# Redesigning a minibinder for an archaeal ACT domain-containing protein

The target is an ACT domain-containing protein from Archaea: MEREFSVKLEDSPGELARVTDVLQKDGVNLRTIAIEHYAKVVRVITSDPEKARQNLTESDMMFSERDLLVAKLKNGPGELARVSRALAEEGVNIDSAYMIDKDSTYVHMALAVSDENKAMKILKL

The starting minibinder: SKNIPGLFGNLSDPKAVVERVKPYVSPELAEELRKALEEAEKYGMQAKAMVPVFEVLDKVLEELDN

Predicted starting complex, target first:
Amino acid sequence: MEREFSVKLEDSPGELARVTDVLQKDGVNLRTIAIEHYAKVVRVITSDPEKARQNLTESDMMFSERDLLVAKLKNGPGELARVSRALAEEGVNIDSAYMIDKDSTYVHMALAVSDENKAMKILKL
Amino acid sequence: SKNIPGLFGNLSDPKAVVERVKPYVSPELAEELRKALEEAEKYGMQAKAMVPVFEVLDKVLEELDN
């Protein structure tokens, strides 16, 4: 399991830097960052979710969080499409996808899904 | 092999996905992705409508390895 934080960006200069500074207080590292410019949201995976939550709360930031399933997939053509089809057959959406690690054999994908229990069963997690 | 954090991110924002991918792939593949996302958007980005998007994303991952 990984944890996704979604932090709302206000319309002001330097807002992204402010949000990332808050998230990184007290030695928290950002492992993954996705900036959604049109939605005015930044999404992150951090090294310390408990501390990141505390930092965001203490700064009165608007944020949400959710668990990400980590799927260990073979590193080969069509593996992500195969996962997508398997989930689609059972009506499970993939809302976000992050590549968090990759080697010659495996890709580790962090996935936000609409039905975690069903997705875990389909992906045999 | 490349590991580009946040490359995919939130899939329900098609413009953002395409902009994140665009610098790393051929213009033809970026256009293929844009079209797949545009088609999926007609169906509210439902799971079945997103399968072709993930087929294109597999090609994106393949190009990043080369």
């Amino acid at each position: 399991m990984e944890r996704e934080f979604s932090v709302k960006l206000e319309d002001s200069p330097g807002e992204l830097a402010r949000v990332t500074d808050v998230l990184q207080k007290d030695g928290v590292n950002l492992r993954t960052i996705a900036i959604e410019h049109y939605a005015k949201v930044v999404r992150v995976i951090t090294s310390d979710p408990e501390k990141a939550r505390q930092n965001l709360t203490e700064s009165d930031m608007m944020f949400s969080e959710r668990d990400l399933l980590v799927a260990k997939l073979k590193n080969g053509p069509g593996e992500l499409a195969r996962v997508s089809r398997a989930l689609a057959e059972e009506g499970v959406n993939i809302d976000s996808a992050y590549m968090i690690d990759k080697d010659s054999t495996y890709v580790h994908m962090a996935l936000a899904v609409s039905d975690e229990n069903k997705a875990m069963k389909i992906l045999k997690l | 092999s490349k590991n580009i954090p946040g490359l995919f991110g939130n899939l329900s924002d098609p413009k953002a996905v395409v902009e994140r991918v665009k610098p790393y792939v051929s213009p033809e593949l970026a256009e293929e992705l844009r079209k797949a996302l545009e088609e999926a958007e007609k169906y509210g980005m439902q799971a079945k409508a997103m399968v072709p998007v993930f087929e294109v994303l597999d090609k994106v991952l393949e190009e990043l390895d080369n």

Every structure and binding outcome here is a prediction from a modeled complex, not a measurement.

1. The first mutant carries Phe8His. Between it and the baseline (the best design so far, here the starting one), the baseline is predicted to be by far the better binder. Phe8 sits on the binder's strand and rests against target Ala97 and Met109, while the histidine version has no reliable placement on the target. A smaller, more polar ring probably suits this greasy patch poorly.

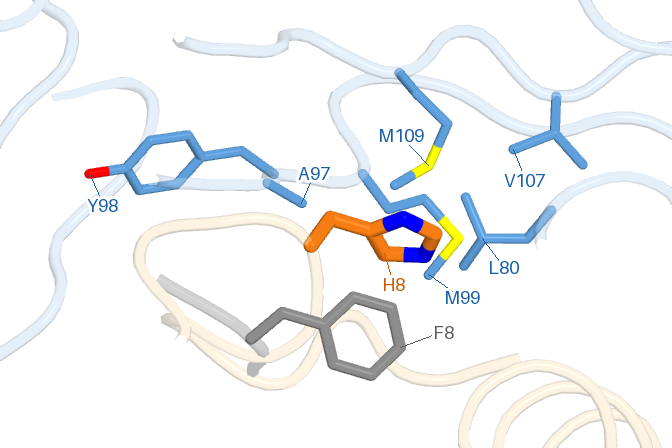
Phe8His is overlaid on the earlier pose near target Ala97 and Met109, with the old side chain gray, the new one orange and target residues blue. The close-ups each come from a single predicted structure, whose polar contacts are dashed; the description keeps to bonds found in a majority of the models.

2. Met50Pro, in the binder's third helix, gives far lower predicted affinity than the baseline. Met50 only grazes target Ser84, yet the mutant settles into no convincing complex. The likely trouble is the binder's own fold, since proline lacks the backbone NH that a helix uses for hydrogen bonding.

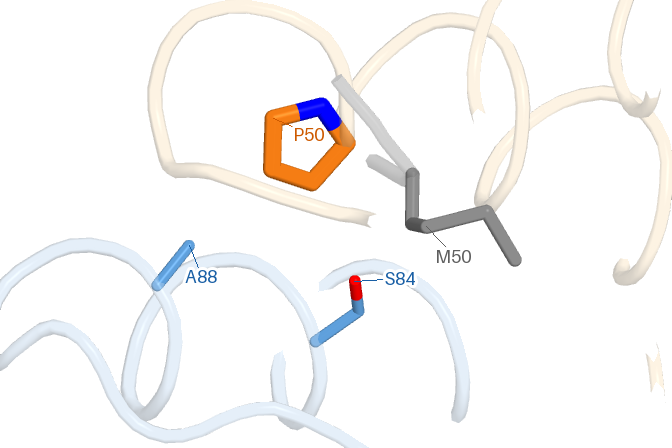
Met50Pro is overlaid on the earlier pose beside target Ser84 and Ala88.

3. With Gln46Tyr in place, predicted binding rises sharply, and this mutant becomes the baseline. Either side chain at this binder loop position merely brushes target Asn93, so local contacts don't explain the gain. Elsewhere, binder Ser1 and Asn3 gain hydrogen bonds to target Lys102, and binder Gly6 pairs its backbone with target Met99, although binder Phe8 loses its packing against target Ala97. A better anchored N-terminus may be part of the benefit.

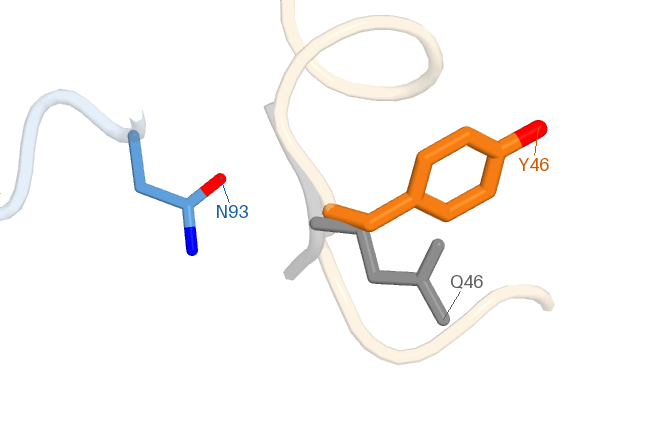
Gln46Tyr is shown next to target Asn93.

4. The Asp58Val mutant looks like a big step backward in predicted binding. From the binder's third helix, Asp58 lies against target Gly78 and Leu80 and hydrogen bonds to the backbone of Glu79, Leu80 and Ala81. These residues begin a target helix, where exposed NH groups welcome a negative charge. Valine's side chain cannot cap a helix this way, which may be why no dependable pose emerges.

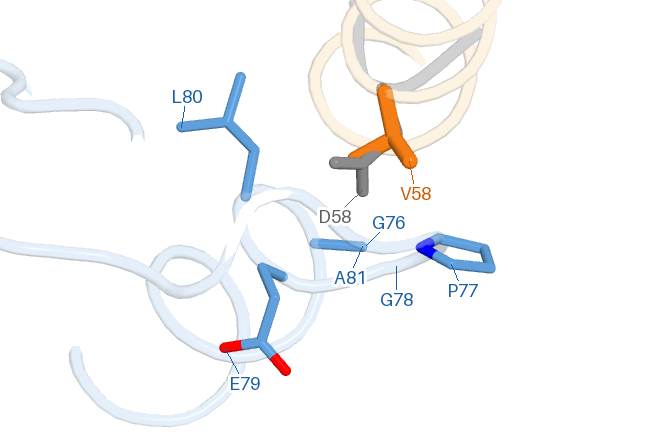
Asp58Val is overlaid on the earlier pose near target Gly78, Glu79, Leu80 and Ala81.

5. Of the baseline and the Gly6Ser mutant, the baseline is the much stronger predicted binder. Gly6, on the binder's strand, makes a backbone hydrogen bond with target Met99. Serine gives that up and leans on target Thr32, Ile33 and Tyr98, while binder Ser1 and Asn3 lose their bonds to target Lys102 and Asp101, respectively. Even a small side chain seems enough to shift the strand.

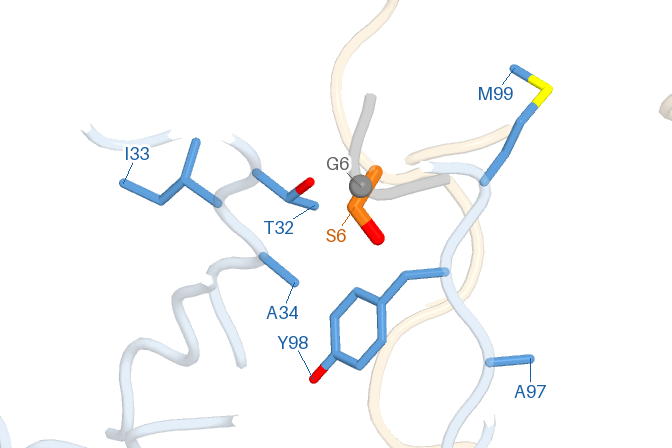
Gly6Ser is shown among target Thr32, Ile33, Tyr98 and Met99.

6. For Gly6Met, computed affinity is far below the baseline's. Methionine reaches target Ile33 and Ala34, but the backbone bond to target Met99 disappears, along with the same N-terminal contacts that serine costs. With a small polar residue and a long hydrophobic one both faring badly, glycine's advantage is plausibly its lack of a side chain.

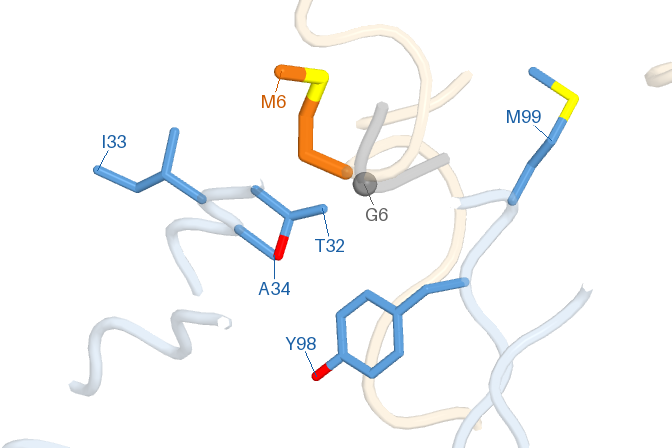
Gly6Met is shown with target Ile33, Ala34 and Met99.

7. With Ala47Tyr and Leu61Trp together in the binder's third helix, predicted binding falls steeply. Ala47 nestles against target Ala88 and Asn93, bonding to the latter through its backbone, and Leu61 meets target Leu80 and Lys102. The double mutant cannot be placed with confidence. Large rings may crowd these sites, but neither replacement can be blamed individually.

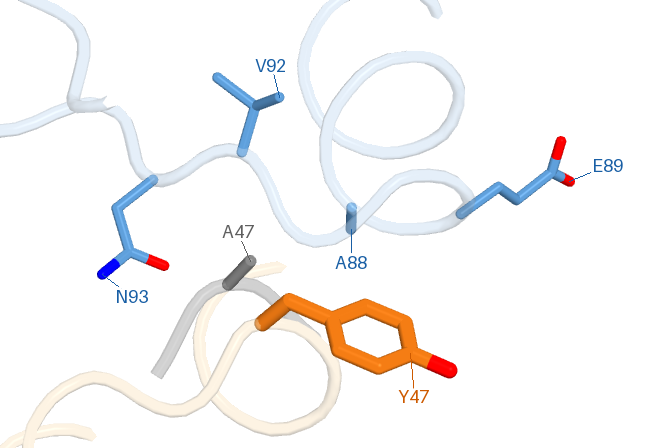
Ala47Tyr is overlaid on the earlier pose near target Ala88, Glu89, Val92 and Asn93.

8. Honestly, Asp58Tyr looks like a major setback for modeled binding. As with valine, a well-defined complex gives way to an uncertain one. Tyrosine can hydrogen bond, but it is bulky and neutral, so it probably cannot stand in for a compact carboxylate against the backbone of target Glu79 through Ala81.

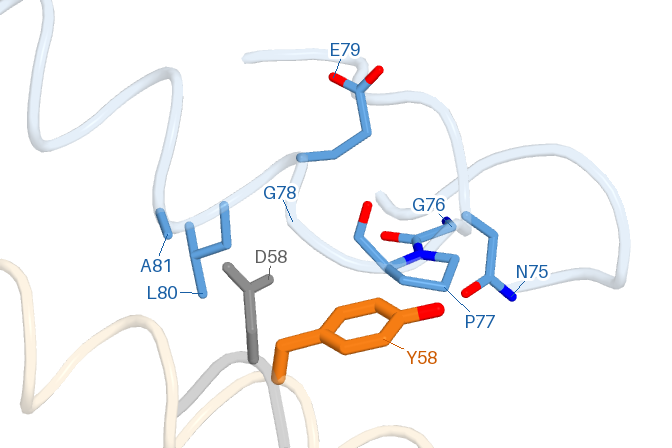
Asp58Tyr is shown beside the target stretch from Asn75 to Ala81.

9. Set Pro5Leu against the baseline, and the predictions strongly prefer the baseline. In the binder's N-terminal loop, proline lightly touches target Arg31, Thr32, Met99 and Ile100, while leucine skims only Thr32 and Met99. Gains elsewhere include a salt bridge from binder Arg20 to target Glu36, but binder Ser1 releases target Lys102 and binder Asn3 releases target Asp101. Proline's stiffness may help aim the tail at those partners.

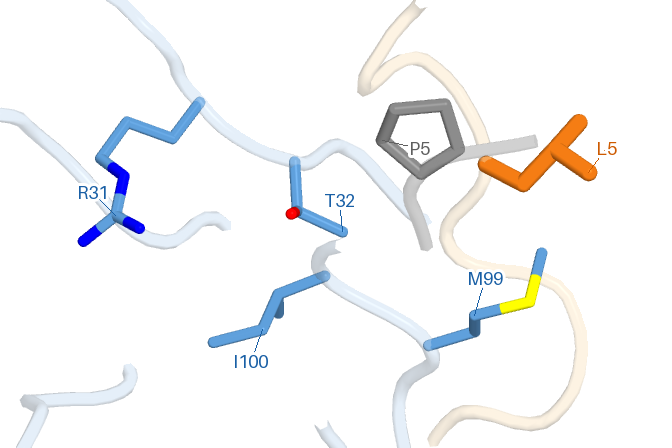
Pro5Leu is shown with target Arg31, Thr32, Met99 and Ile100.

10. Tyr46Asp has higher predicted affinity than the baseline and takes its place. Aspartate, like tyrosine, makes only glancing contact with target Asn93. Farther away, binder Asn10 gains a hydrogen bond to target Ser96, and binder Glu55 settles against target Ala81. An aromatic ring is evidently not required at position 46, though the local contacts don't reveal why aspartate does better.

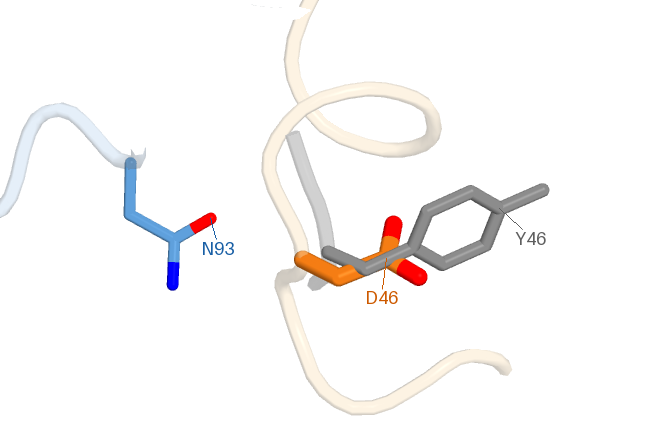
Tyr46Asp is shown next to target Asn93.

11. With Leu7Ile in the binder's strand, predicted binding falls. Leu7 pairs backbone to backbone with target Met99, whereas isoleucine keeps no consistent contact with the target. Binder Pro5 picks up a backbone bond to Met99 instead, and the tail loses hydrogen bonds to target Asp101 and Lys102. Isoleucine branches closer to the backbone, which may alter how the strand lines up.

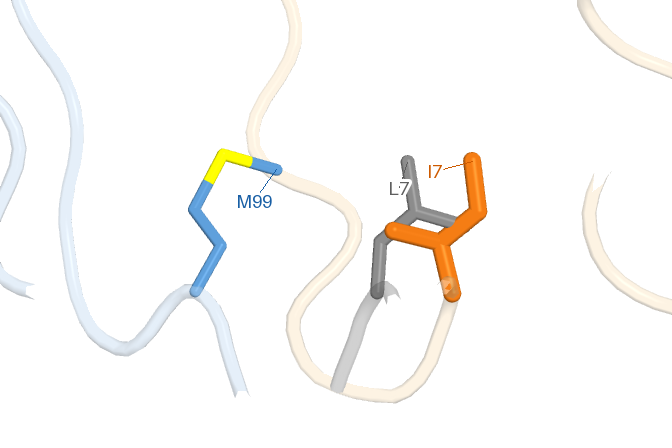
Leu7Ile is shown beside target Met99.

12. The mutant combining Lys2Gln and Pro5Leu looks like a large loss in predicted binding. In the binder's tail, the faint contacts of position 2 move from target Met99 and Lys102 to Leu30 and Arg31, while position 5 still skims target Thr32 and Met99. Binder Ser1 and Asn3 again lose bonds to target Lys102 and Asp101. Pro5Leu fares badly alone on an earlier baseline, so it could account for the drop, leaving the effect of Lys2Gln unclear.

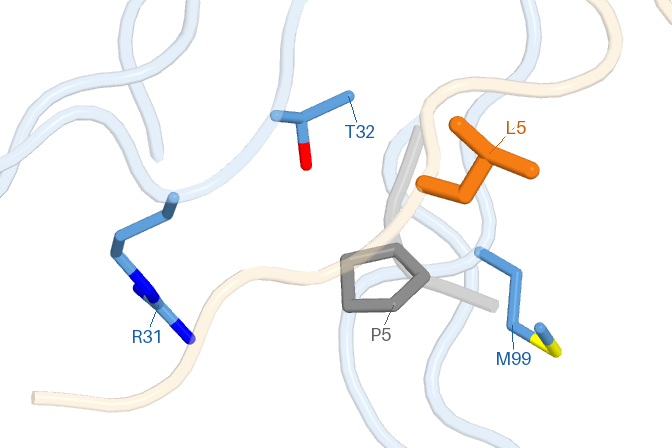
Pro5Leu is shown near target Arg31, Thr32 and Met99.

13. Between Leu7Phe and the baseline, the better predicted binder is the baseline, by a wide margin. Phenylalanine loses the backbone bond to target Met99 and only hovers near target Ala97, Tyr98 and Met99, while the binder's tail sheds contacts with target Asp101 and Lys102. Taken with the isoleucine result, this suggests that position 7 depends on leucine's shape more than on greasiness alone.

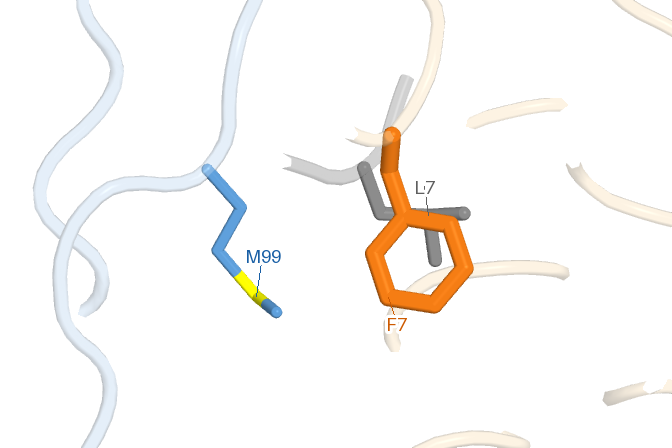
Leu7Phe is shown beside target Met99.

14. Asn10Asp with Leu57Met gives higher computed affinity, and the pair is carried forward as the baseline. On the binder's strand, Asn10 lies against target Glu36 and Arg43 and hydrogen bonds to target Ser96. Aspartate drops the Ser96 bond but forms a salt bridge with Arg43 and bonds through its backbone to Glu36, despite their like charges. In the third helix, Met57 packs against target Leu80, which Leu57 hardly reaches. Binder Asp13 also gains bonds to the backbone of target His37 and Tyr38, as binder Lys15 leaves Tyr38. The charge pairing, the closer packing or both could be responsible.

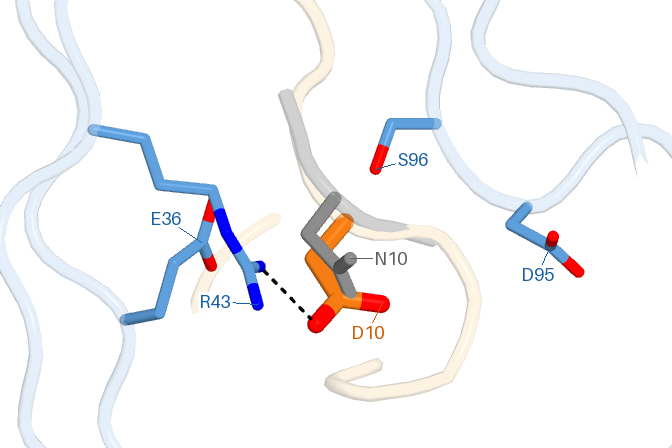
Asn10Asp is shown with target Glu36, Arg43, Asp95 and Ser96.

15. With Asn3Phe and Met57Leu in place, predicted binding drops a long way. Binder Asn3 hydrogen bonds to target Asp101 and the backbone of Lys102. A phenylalanine side chain can do neither, and it ends up loosely beside target Arg31 and Thr32. Restoring Leu57 also loosens the contact with target Leu80, so either replacement may contribute.

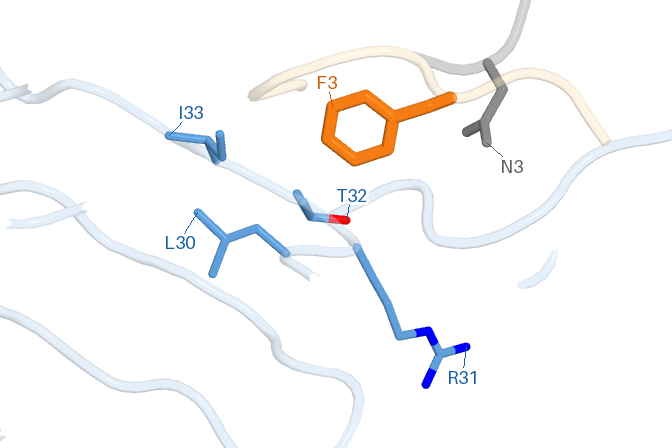
Asn3Phe is shown near target Arg31 and Thr32, with the old binder overlaid on the new pose.

16. Glu55Met, in the binder's third helix, looks like a step backward for predicted affinity. Both side chains rest on target Ala81, but only glutamate forms a salt bridge with target Arg85. Losing that charge pair is a likely cost, and binder Ser1 also loses its bond to target Lys102. New packing of binder Ile4 and Leu64 against target Met99 apparently doesn't compensate.

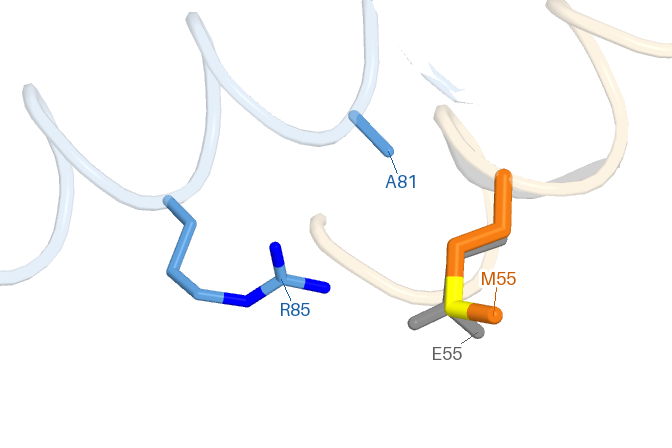
Glu55Met is shown with target Ala81 and Arg85.

17. Of the baseline and a mutant carrying Lys2Trp and Gly6Ser, the baseline is expected to bind far better. Binder position 2 trades light contact with target Met99 and Lys102 for equally light contact with Leu30 and Arg31. Ser6 hydrogen bonds to the backbone of target Ile33, giving up glycine's pairing with target Met99. This fits the earlier results at position 6, though the tryptophan's share can't be separated out.

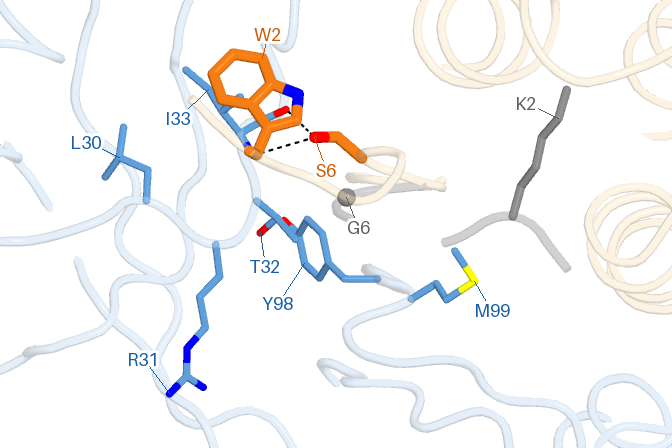
Gly6Ser and Lys2Trp are shown with target Leu30, Arg31, Ile33 and Met99.

The best design overall is mutant 14, which differs from the start by Asn10Asp, Gln46Asp and Leu57Met and is predicted to bind far better: SKNIPGLFGDLSDPKAVVERVKPYVSPELAEELRKALEEAEKYGMDAKAMVPVFEVMDKVLEELDN

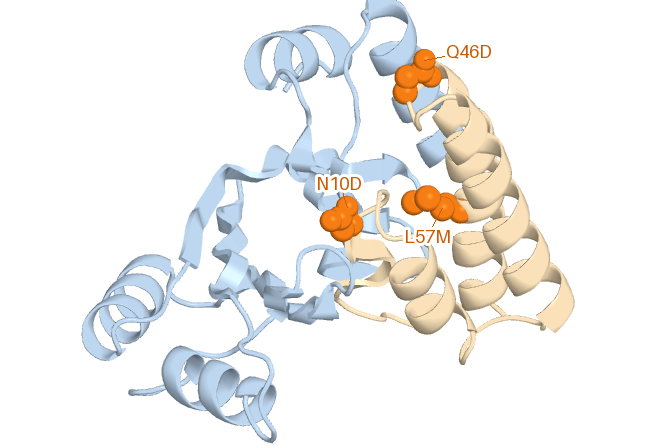
The final complex is shown with the target pale blue, the binder pale orange and the side chains that differ from the start as orange spheres.

Against this target, the predictions favor a binder that pairs backbone to backbone along a target strand, with binder residues 6 to 9 and Leu11 meeting target Met99, Ala97 and Asp95. That arrangement does best with glycine at 6, leucine at 7 and phenylalanine at 8, whose ring lies on target Met109. Just ahead of it, Pro5 seems to position a small polar tail, Ser1 and Asn3, at target Asp101 and Lys102. Extra bulk in this tail or at position 6 is best avoided.

Along the binder's third helix, the predictions favor Asp58 to cap the target helix at Glu79 through Ala81, and Glu55 to pair with target Arg85. Binder Ala47, Val51, Phe54, Met57 and Leu61 supply nonpolar packing, though none is tested alone. Aspartate at 10, facing target Arg43, is favored together with Met57, and aspartate is the best residue tried at 46, for unclear reasons. The predictions discourage proline at 50, large rings at 47 and 61 together, and trading the carboxylates at 55 or 58 for neutral side chains.